Binding a Roseobacteraceae host attachment protein with a minibinder

An arginine on a β-strand marks the binding site on this host attachment protein from Roseobacteraceae. Nearby lie another strand with free backbone groups, several nonpolar side chains and both ends of the chain.

The target, possibly one domain of the protein: MKPVVTWIVLANAREARVVAHHGPGKGLVELPEQRWRAEKAPQPRDRAGVGHSIAGPGIAAVEQSDAQLHIDTRFAQDIVRRLGRSLDAKHFERLVLVAGPHMLGLLRAHLTDRLRDVITGEIVKDLSTQPMDVLEARLGDVIAV

The 63-residue starting binder: DSIQYVPKFRRKLRRIRRKLRRKARAKGISKGRSRALERAVLLFYQAYGSVKDAKKFVDELFQ

This is the structural model for those sequences.
């Protein structure tokens, strides 16, 4: 009997990383090749300075919000695409998503059926920047580390 | 941190827990010990992924 490999994806709108669980008592292992970063959004000062904002701050804020959502959406799509390739390569059998509500919503909207079939659960919290010892302590109750 | 299991996974857990609760009741196992065994079986199923093997693990717990 072989333990399943579970990937735990920890993401927010800026970055994502993968922690693998290879079986009971083996702890959690961060996968350094599976660290991803979102594109940097244009700074509001850099974008807002072009052509003087005659339309006022409300229109500039809407333009920045649309640009940020587009960036976030592309990042979620990129995460999903990368996970799909790793699933096809049989690097994992199960998936847990860990993300705050905004990013989790974007990920859910772009999941393939193949990825949906291997998701076992979700944690609705941004843990993407936590150190490994904290992650092992916080996740040890829900996976046999 | 509270994991929210998807419905398909939850249904499989329910089937395994039902078997465990039947065996625990037949053997007169206390509620406290039954809850501890349920946690052990949950962790087993999360690690090995097989309902069949998890049910065999339940059988082994009562040998």
């Amino acid at each position: 009997m072989k333990p399943v490999v579970t990937w735990i994806v920890l993401a927010n709108a800026r970055e994502a990383r993968v922690v693998a669980h290879h079986g009971p008592g083996k702890g959690l292992v961060e996968l350094p090749e599976q660290r991803w970063r979102a594109e940097k959004a244009p700074q509001p000062r850099d974008r807002a300075g072009v052509g003087h904002s005659i339309a006022g701050p409300g229109i500039a804020a809407v333009e920045q919000s649309d640009a940020q959502l587009h960036i976030d959406t592309r990042f979620a799509q990129d995460i999903v695409r990368r996970l799909g390739r790793s699933l096809d390569a049989k690097h994992f059998e199960r998936l847990v998503l860990v993300a705050g509500p905004h990013m989790l919503g974007l990920l859910r909207a772009h999941l393939t059926d193949r990825l949906r079939d291997v998701i076992t659960g979700e944690i609705v919290k941004d843990l993407s920047t936590q150190p490994m010892d904290v992650l092992e302590a916080r996740l040890g109750d829900v996976i046999a580390v | 941190d509270s994991i929210q299991y998807v419905p398909k996974f939850r249904r499989k857990l329910r089937r395994i827990r039902r078997k465990l609760r039947r065996k625990a009741r037949a053997k007169g196992i206390s509620k406290g010990r039954s809850r501890a065994l349920e946690r052990a079986v949950l962790l087993f199923y999360q690690a090995y992924g097989s309902v069949k093997d998890a049910k065999k693990f339940v059988d082994e717990l009562f040998q």

The binder's opening loop runs along target residues 119 to 123, and its first helix meets target Asp117. Its second helix offers backbone hydrogen bonds to that arginine, Arg94, and reaches the target's termini. All structures and binding effects described here come from calculation, not experiment. Each design edits the working design, the best binder so far.

1. This design combines Ile3Arg + Gln4Lys + Gly49Trp. Binder Ile3 nestles among target Val96, Gly121, Ile123 and Val142, and Gln4 pairs its backbone with target Glu122. Gly49, in a later loop, grazes target Val4 and Arg94. The edits are predicted to impair binding severely and are dropped. No reliable bound structure emerges. Charge in a nonpolar patch is a likely cost, though the bulky tryptophan may also contribute.

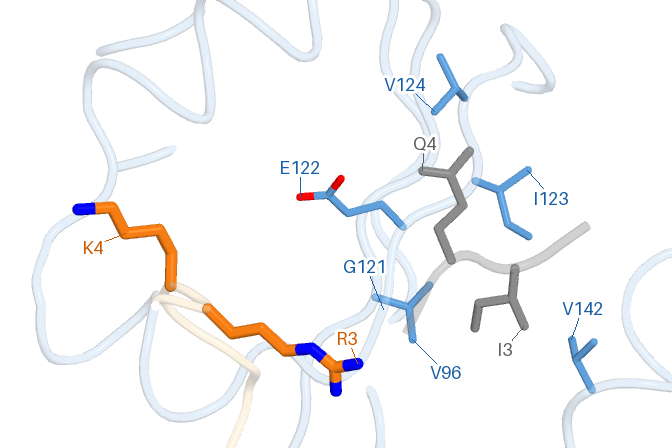
Gln4Lys and Ile3Arg are laid onto the earlier pose near target Val96, Glu122 and Ile123, with old side chains gray, new ones orange and target residues blue. The close-ups each come from a single predicted structure, whose polar contacts are dashed; only those that persist from model to model count as bonds in the text.

2. Ile3Met + Arg39Lys changes the same loop isoleucine and a second-helix arginine that forms a salt bridge with target Asp141. The result is a poorer predicted binder and is set aside. Its placement is uncertain. Since the edits preserve nonpolar character and charge respectively, side-chain shape may matter at either position.

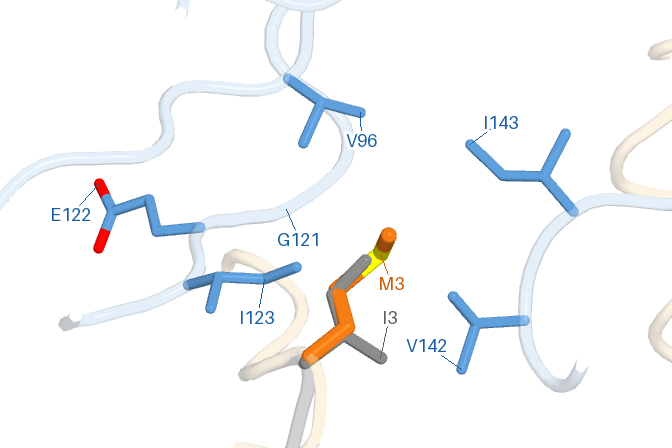
Ile3Met is shown among target Val96, Gly121, Ile123 and Val142.

3. Ser2Thr + Tyr45Trp alters a loop serine that brushes target Glu122 and Ile123, and a second-helix tyrosine whose backbone hydrogen-bonds to target Arg94. The pair is predicted to weaken binding and is not kept. The new contacts cannot be assigned. Tryptophan has the same backbone groups, so its larger ring, or threonine's added branch, may be hard to accommodate.

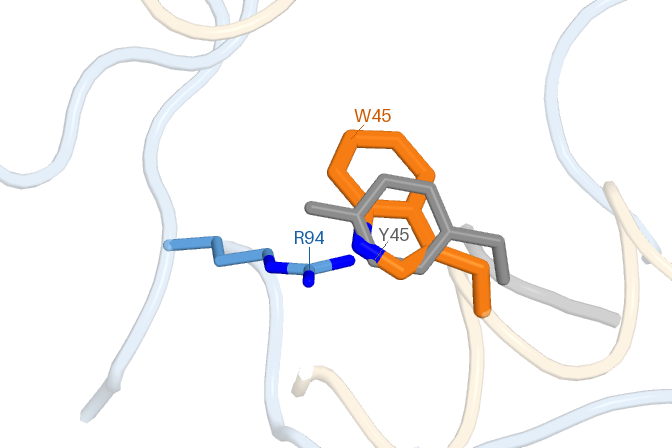
Tyr45Trp is shown beside target Arg94.

4. Ile3Lys + Lys8Asp + Asp53Pro spans the binder. Ile3 occupies the patch around target Val96, first-helix Lys8 pairs with target Asp117, and third-helix Asp53 rests against target Met1. This design is predicted to bind far more weakly and is discarded. It has no dependable pose, but each edit carries a plausible penalty: a buried charge, repulsion between carboxylates, and proline in a helix.

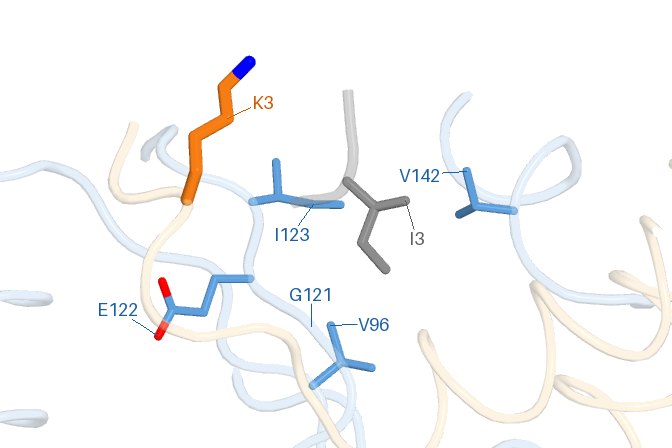
Ile3Lys is overlaid on the earlier pose beside target Val96, Ile123 and Val142.

5. In Phe9Met + Gln46Arg + Ala47Gly, the original first-helix phenylalanine lies against target Arg94 and Thr120. In the second helix, Gln46 hydrogen-bonds to target Arg94 and Val142, while Ala47 bonds to the backbone of target Val4 and touches target Pro24. The combination is predicted to weaken binding greatly and is dropped. Its geometry is unresolved. Lost aromatic packing, positive charge near target Arg94 and a helix loosened by glycine are all possible causes.

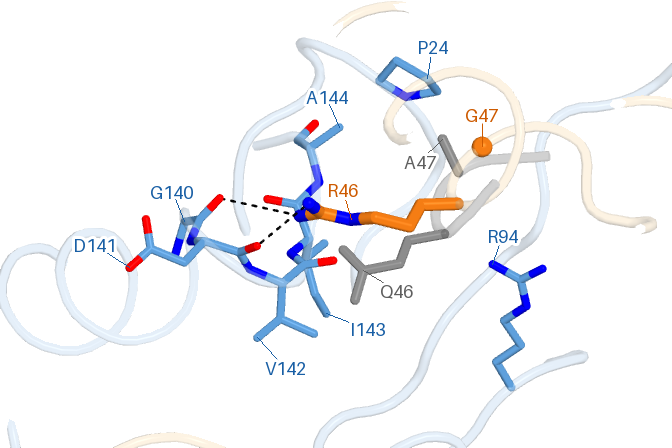
Gln46Arg and Ala47Gly appear with target Pro24, Arg94 and Val142.

6. Ile3Val + Val6Asn edits the opening loop, where Ile3 meets the nonpolar patch and Val6 leans on target Ile119 and Thr120, pairing backbones with the latter. The design is a poorer predicted binder, so the working design stands. No trustworthy pose is available. Valine may underfill the patch, or asparagine may fit poorly beside the target strand.

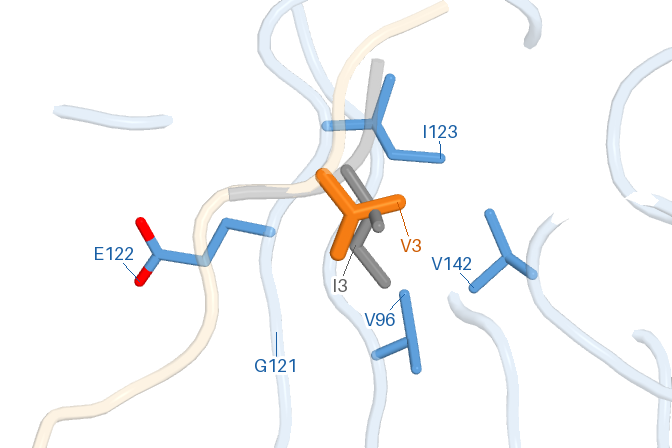
Ile3Val is shown with target Val96, Ile123 and Val142.

7. Arg39Asn + Leu43Phe replaces the second-helix arginine paired with target Asp141 and a leucine touching target Ile143 and Ala144. These edits are predicted to impair binding and are left behind. Asn39 makes no lasting contact, Phe43 retains only target Ala144, and binder Tyr48 loses target Lys2. Either the missing salt bridge or the reduced packing could account for the decline.

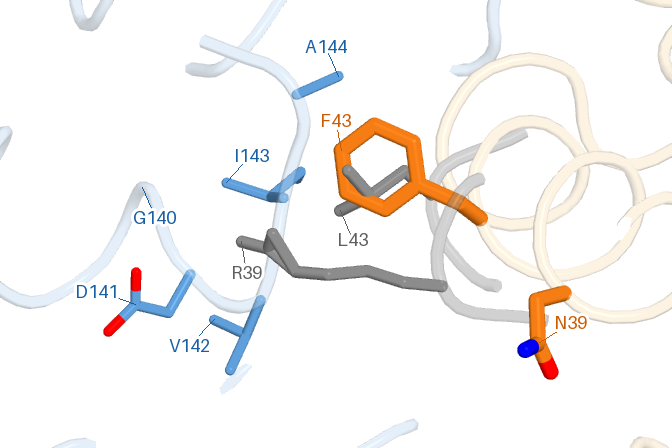
Leu43Phe and Arg39Asn appear near target Asp141, Ile143 and Ala144.

8. Val6Ser + Gln46Met + Ala47Asn changes the loop valine beside target Ile119 and Thr120, the helical glutamine bonded to target Arg94 and Val142, and the alanine at target Val4 and Pro24. It is predicted to bind more tightly and becomes the working design. All three positions keep the hydrogen bonds made by their own backbones. Ser6 adds one to the backbone of target Ile119, and Met46 trades glutamine's side-chain bond for packing against target Thr120 and Val142. Binder Tyr5 gains target Thr120, while Leu43 loses target Ile143. A small hydroxyl at the strand and a flexible nonpolar chain nearby plausibly help, but no edit can be credited alone.

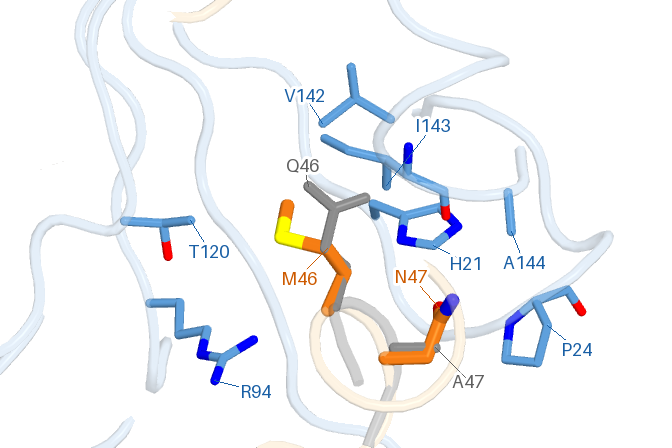
Gln46Met and Ala47Asn are shown with target Pro24, Arg94, Thr120 and Val142.

9. Ile3Val + Phe9Ser shortens both the loop residue in the nonpolar patch and the first-helix residue beside target Thr120. This is a much poorer predicted binder and is not retained. Its contacts are indeterminate. The loss exceeds that of design 6, which also contains Ile3Val, suggesting a role for the phenyl ring, although the backgrounds differ.

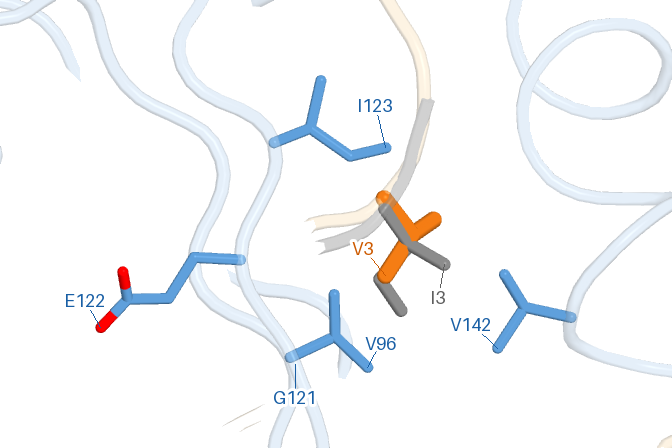
Ile3Val appears beside target Val96, Gly121, Ile123 and Val142.

10. Leu43Phe + Tyr48Arg alters the second helix. Leu43 now only skims target Asp141, Val142 and Ala144, whereas Tyr48 covers target Met1, Lys2 and Pro3. The edits are predicted to weaken binding sharply and are dropped. No clear arrangement is found. Arginine may be a poor substitute for a ring beside the target's positively charged N-terminus, though phenylalanine may share the blame.

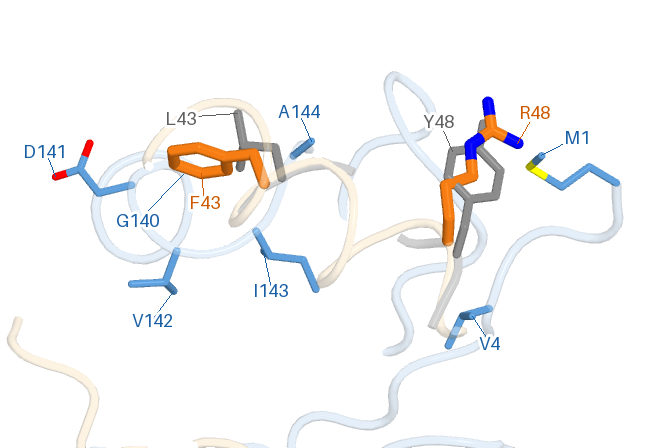
Tyr48Arg and Leu43Phe are shown with target Met1, Val4, Val142 and Ala144.

11. Gln4Ile + Leu42Phe changes the loop residue paired with the backbone of target Glu122 and a second-helix leucine without persistent target contact. The pair is predicted to improve binding and is carried forward. Ile4 keeps the backbone bond, and Phe42 lightly touches target Asp141 and Val142. Binder Met46 gains target Ile143 and Ala144, while Ile3 loses target Val96 and binder Arg39 loses its salt bridge. These contacts do not clearly explain the gain; β-branched isoleucine may favor the extended shape needed for strand pairing.

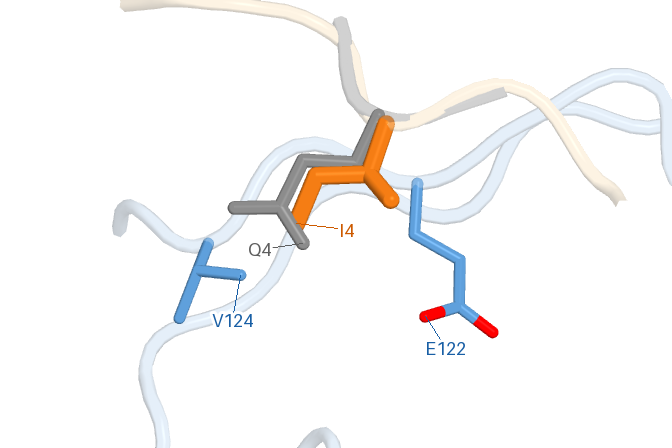
Gln4Ile is shown beside target Glu122 and Val124.

12. Tyr5Gln + Tyr48Ser removes a loop ring resting on target Thr120 and a helical ring spanning target Met1, Lys2 and Pro3. The design is predicted to bind much more weakly, and neither edit is kept. The binder cannot be placed reliably. Loss of broad aromatic surface is a likely cause, without showing which tyrosine matters more.

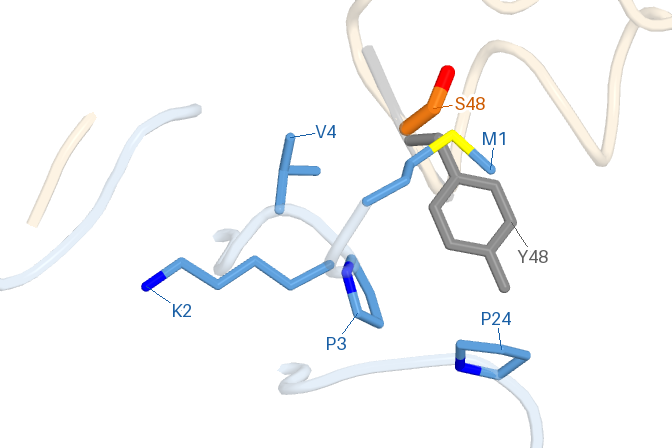
Tyr48Ser is laid onto the earlier pose near target Met1, Lys2 and Pro3.

13. Lys8Arg + Leu43Lys replaces a first-helix lysine, by now scarcely reaching target Asp117, and the second-helix leucine against target Ala144. The edits are predicted to strengthen binding and join the working design. Arg8 forms salt bridges with target Asp113 and Asp117, hydrogen-bonds to the former's backbone and lies against target Arg116. Lys43 meets target Val145, as does binder Met46, which leaves target Ile143 and Ala144. Binder Ile3 regains target Val96, and Tyr45 settles against target Arg94. Arginine's broad guanidinium group probably suits the paired carboxylates, although the second edit may contribute too.

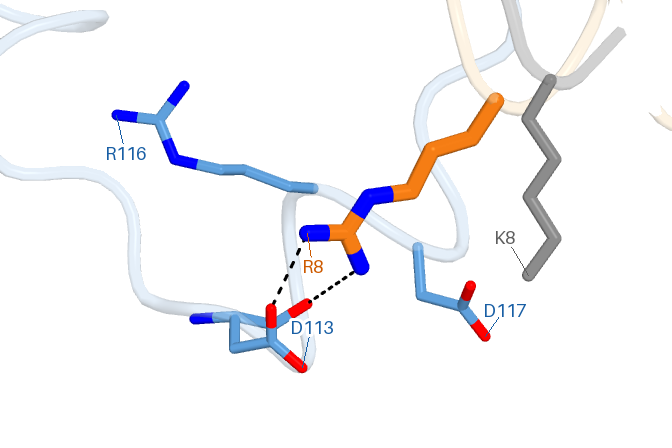
Lys8Arg appears with target Asp113, Arg116 and Asp117.

14. Tyr5His + Tyr45Asp changes the loop tyrosine on target Thr120 and the helical tyrosine that both bonds to and leans on target Arg94. The result is a far poorer predicted binder and is discarded. Its pose is unsettled. Aspartate might seem a natural partner for arginine, but ring packing and helix stability may be worth more, and histidine may carry its own cost.

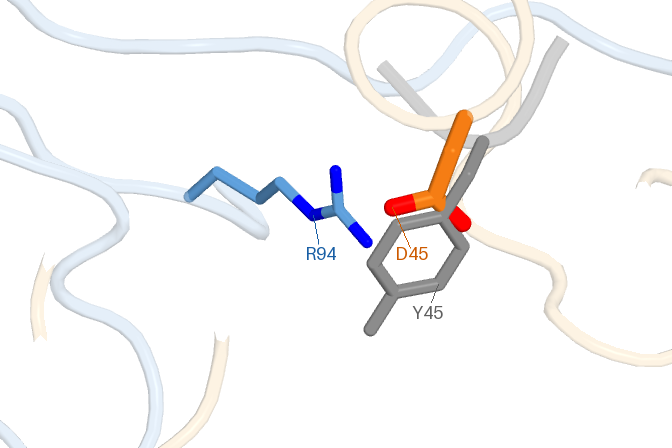
Tyr45Asp is shown next to target Arg94.

15. Tyr5Lys + Asn47Gln replaces the same loop tyrosine and lengthens the second-helix residue that touches target Pro24 and pairs backbones with target Val4. The edits are predicted to impair binding greatly and are not adopted. No credible complex shows why. Glutamine may crowd a close backbone approach, or lysine may fail to replace the ring at target Thr120.

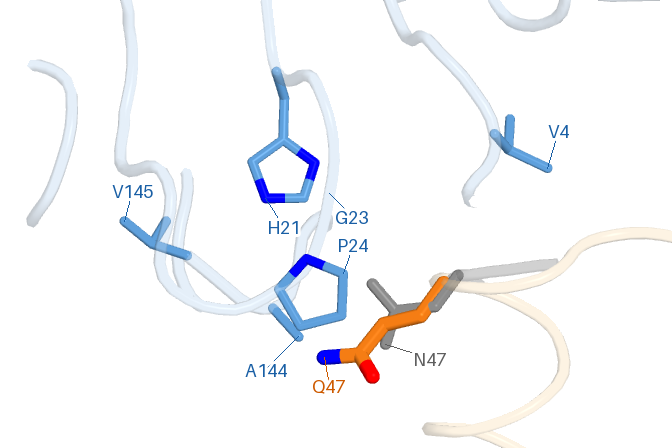
Asn47Gln appears among target Val4, His21, Pro24 and Val145.

16. Ser2His + Tyr5Arg edits the loop serine grazing target Glu122 and Ile123 and the tyrosine on target Thr120. This design is predicted to bind more weakly, leaving the working design unchanged. His2 stays peripheral, and Arg5 hydrogen-bonds to the backbone of target Val142. Binder Tyr45 and Met46 lose their packing against target Arg94 and Thr120 respectively, a loss the new bond apparently does not repay.

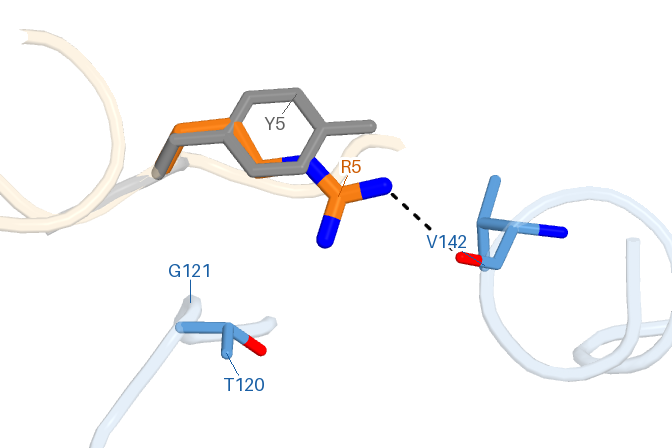
Tyr5Arg is shown with target Thr120, Gly121 and Val142.

The best overall is design 13, which carries Gln4Ile + Val6Ser + Lys8Arg + Leu42Phe + Leu43Lys + Gln46Met + Ala47Asn. It is a far better predicted binder than the start, and its interface is modelled with confidence.

Its sequence: DSIIYSPRFRRKLRRIRRKLRRKARAKGISKGRSRALERAVFKFYMNYGSVKDAKKFVDELFQ

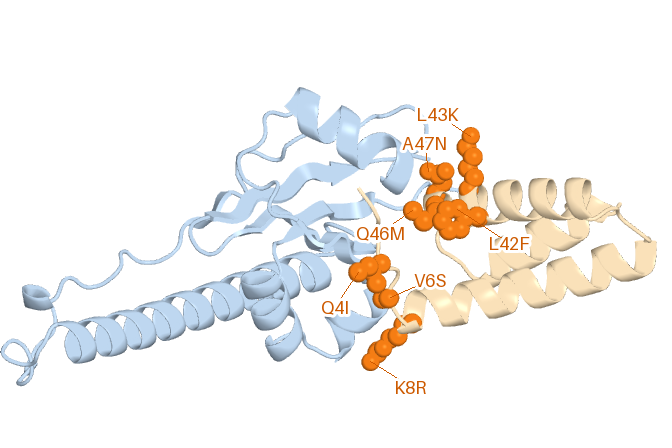
The whole final complex shows the target in pale blue and the binder in pale orange, with side chains that differ from the start as orange spheres.

The predictions favor an extended binder loop that pairs its backbone with target Thr120 and Glu122. Along it, they favor isoleucine at position 3 for the nonpolar patch, isoleucine at 4, tyrosine at 5 and a small hydrogen-bonding serine at 6. Complementary charges flank this stretch: binder Arg8 meets target Asp113 and Asp117, while binder Asp1, never varied, pairs with target Lys125 and Arg138.

In the helices, the favored designs keep aromatic rings at binder positions 9, 45 and 48, against target Thr120, Arg94 and the N-terminus respectively. They place flexible, nonpolar methionine at 46 and compact asparagine at 47, preserving backbone bonds to target Arg94 and Val4. Phenylalanine at 42 and lysine at 43 are accommodated near the target's C-terminus. The predictions argue against charging or reshaping position 3, removing the interface rings, placing an acid at 8, or introducing helix-breaking residues. Because every design combines edits, these preferences are firmer for the combinations than for any single position.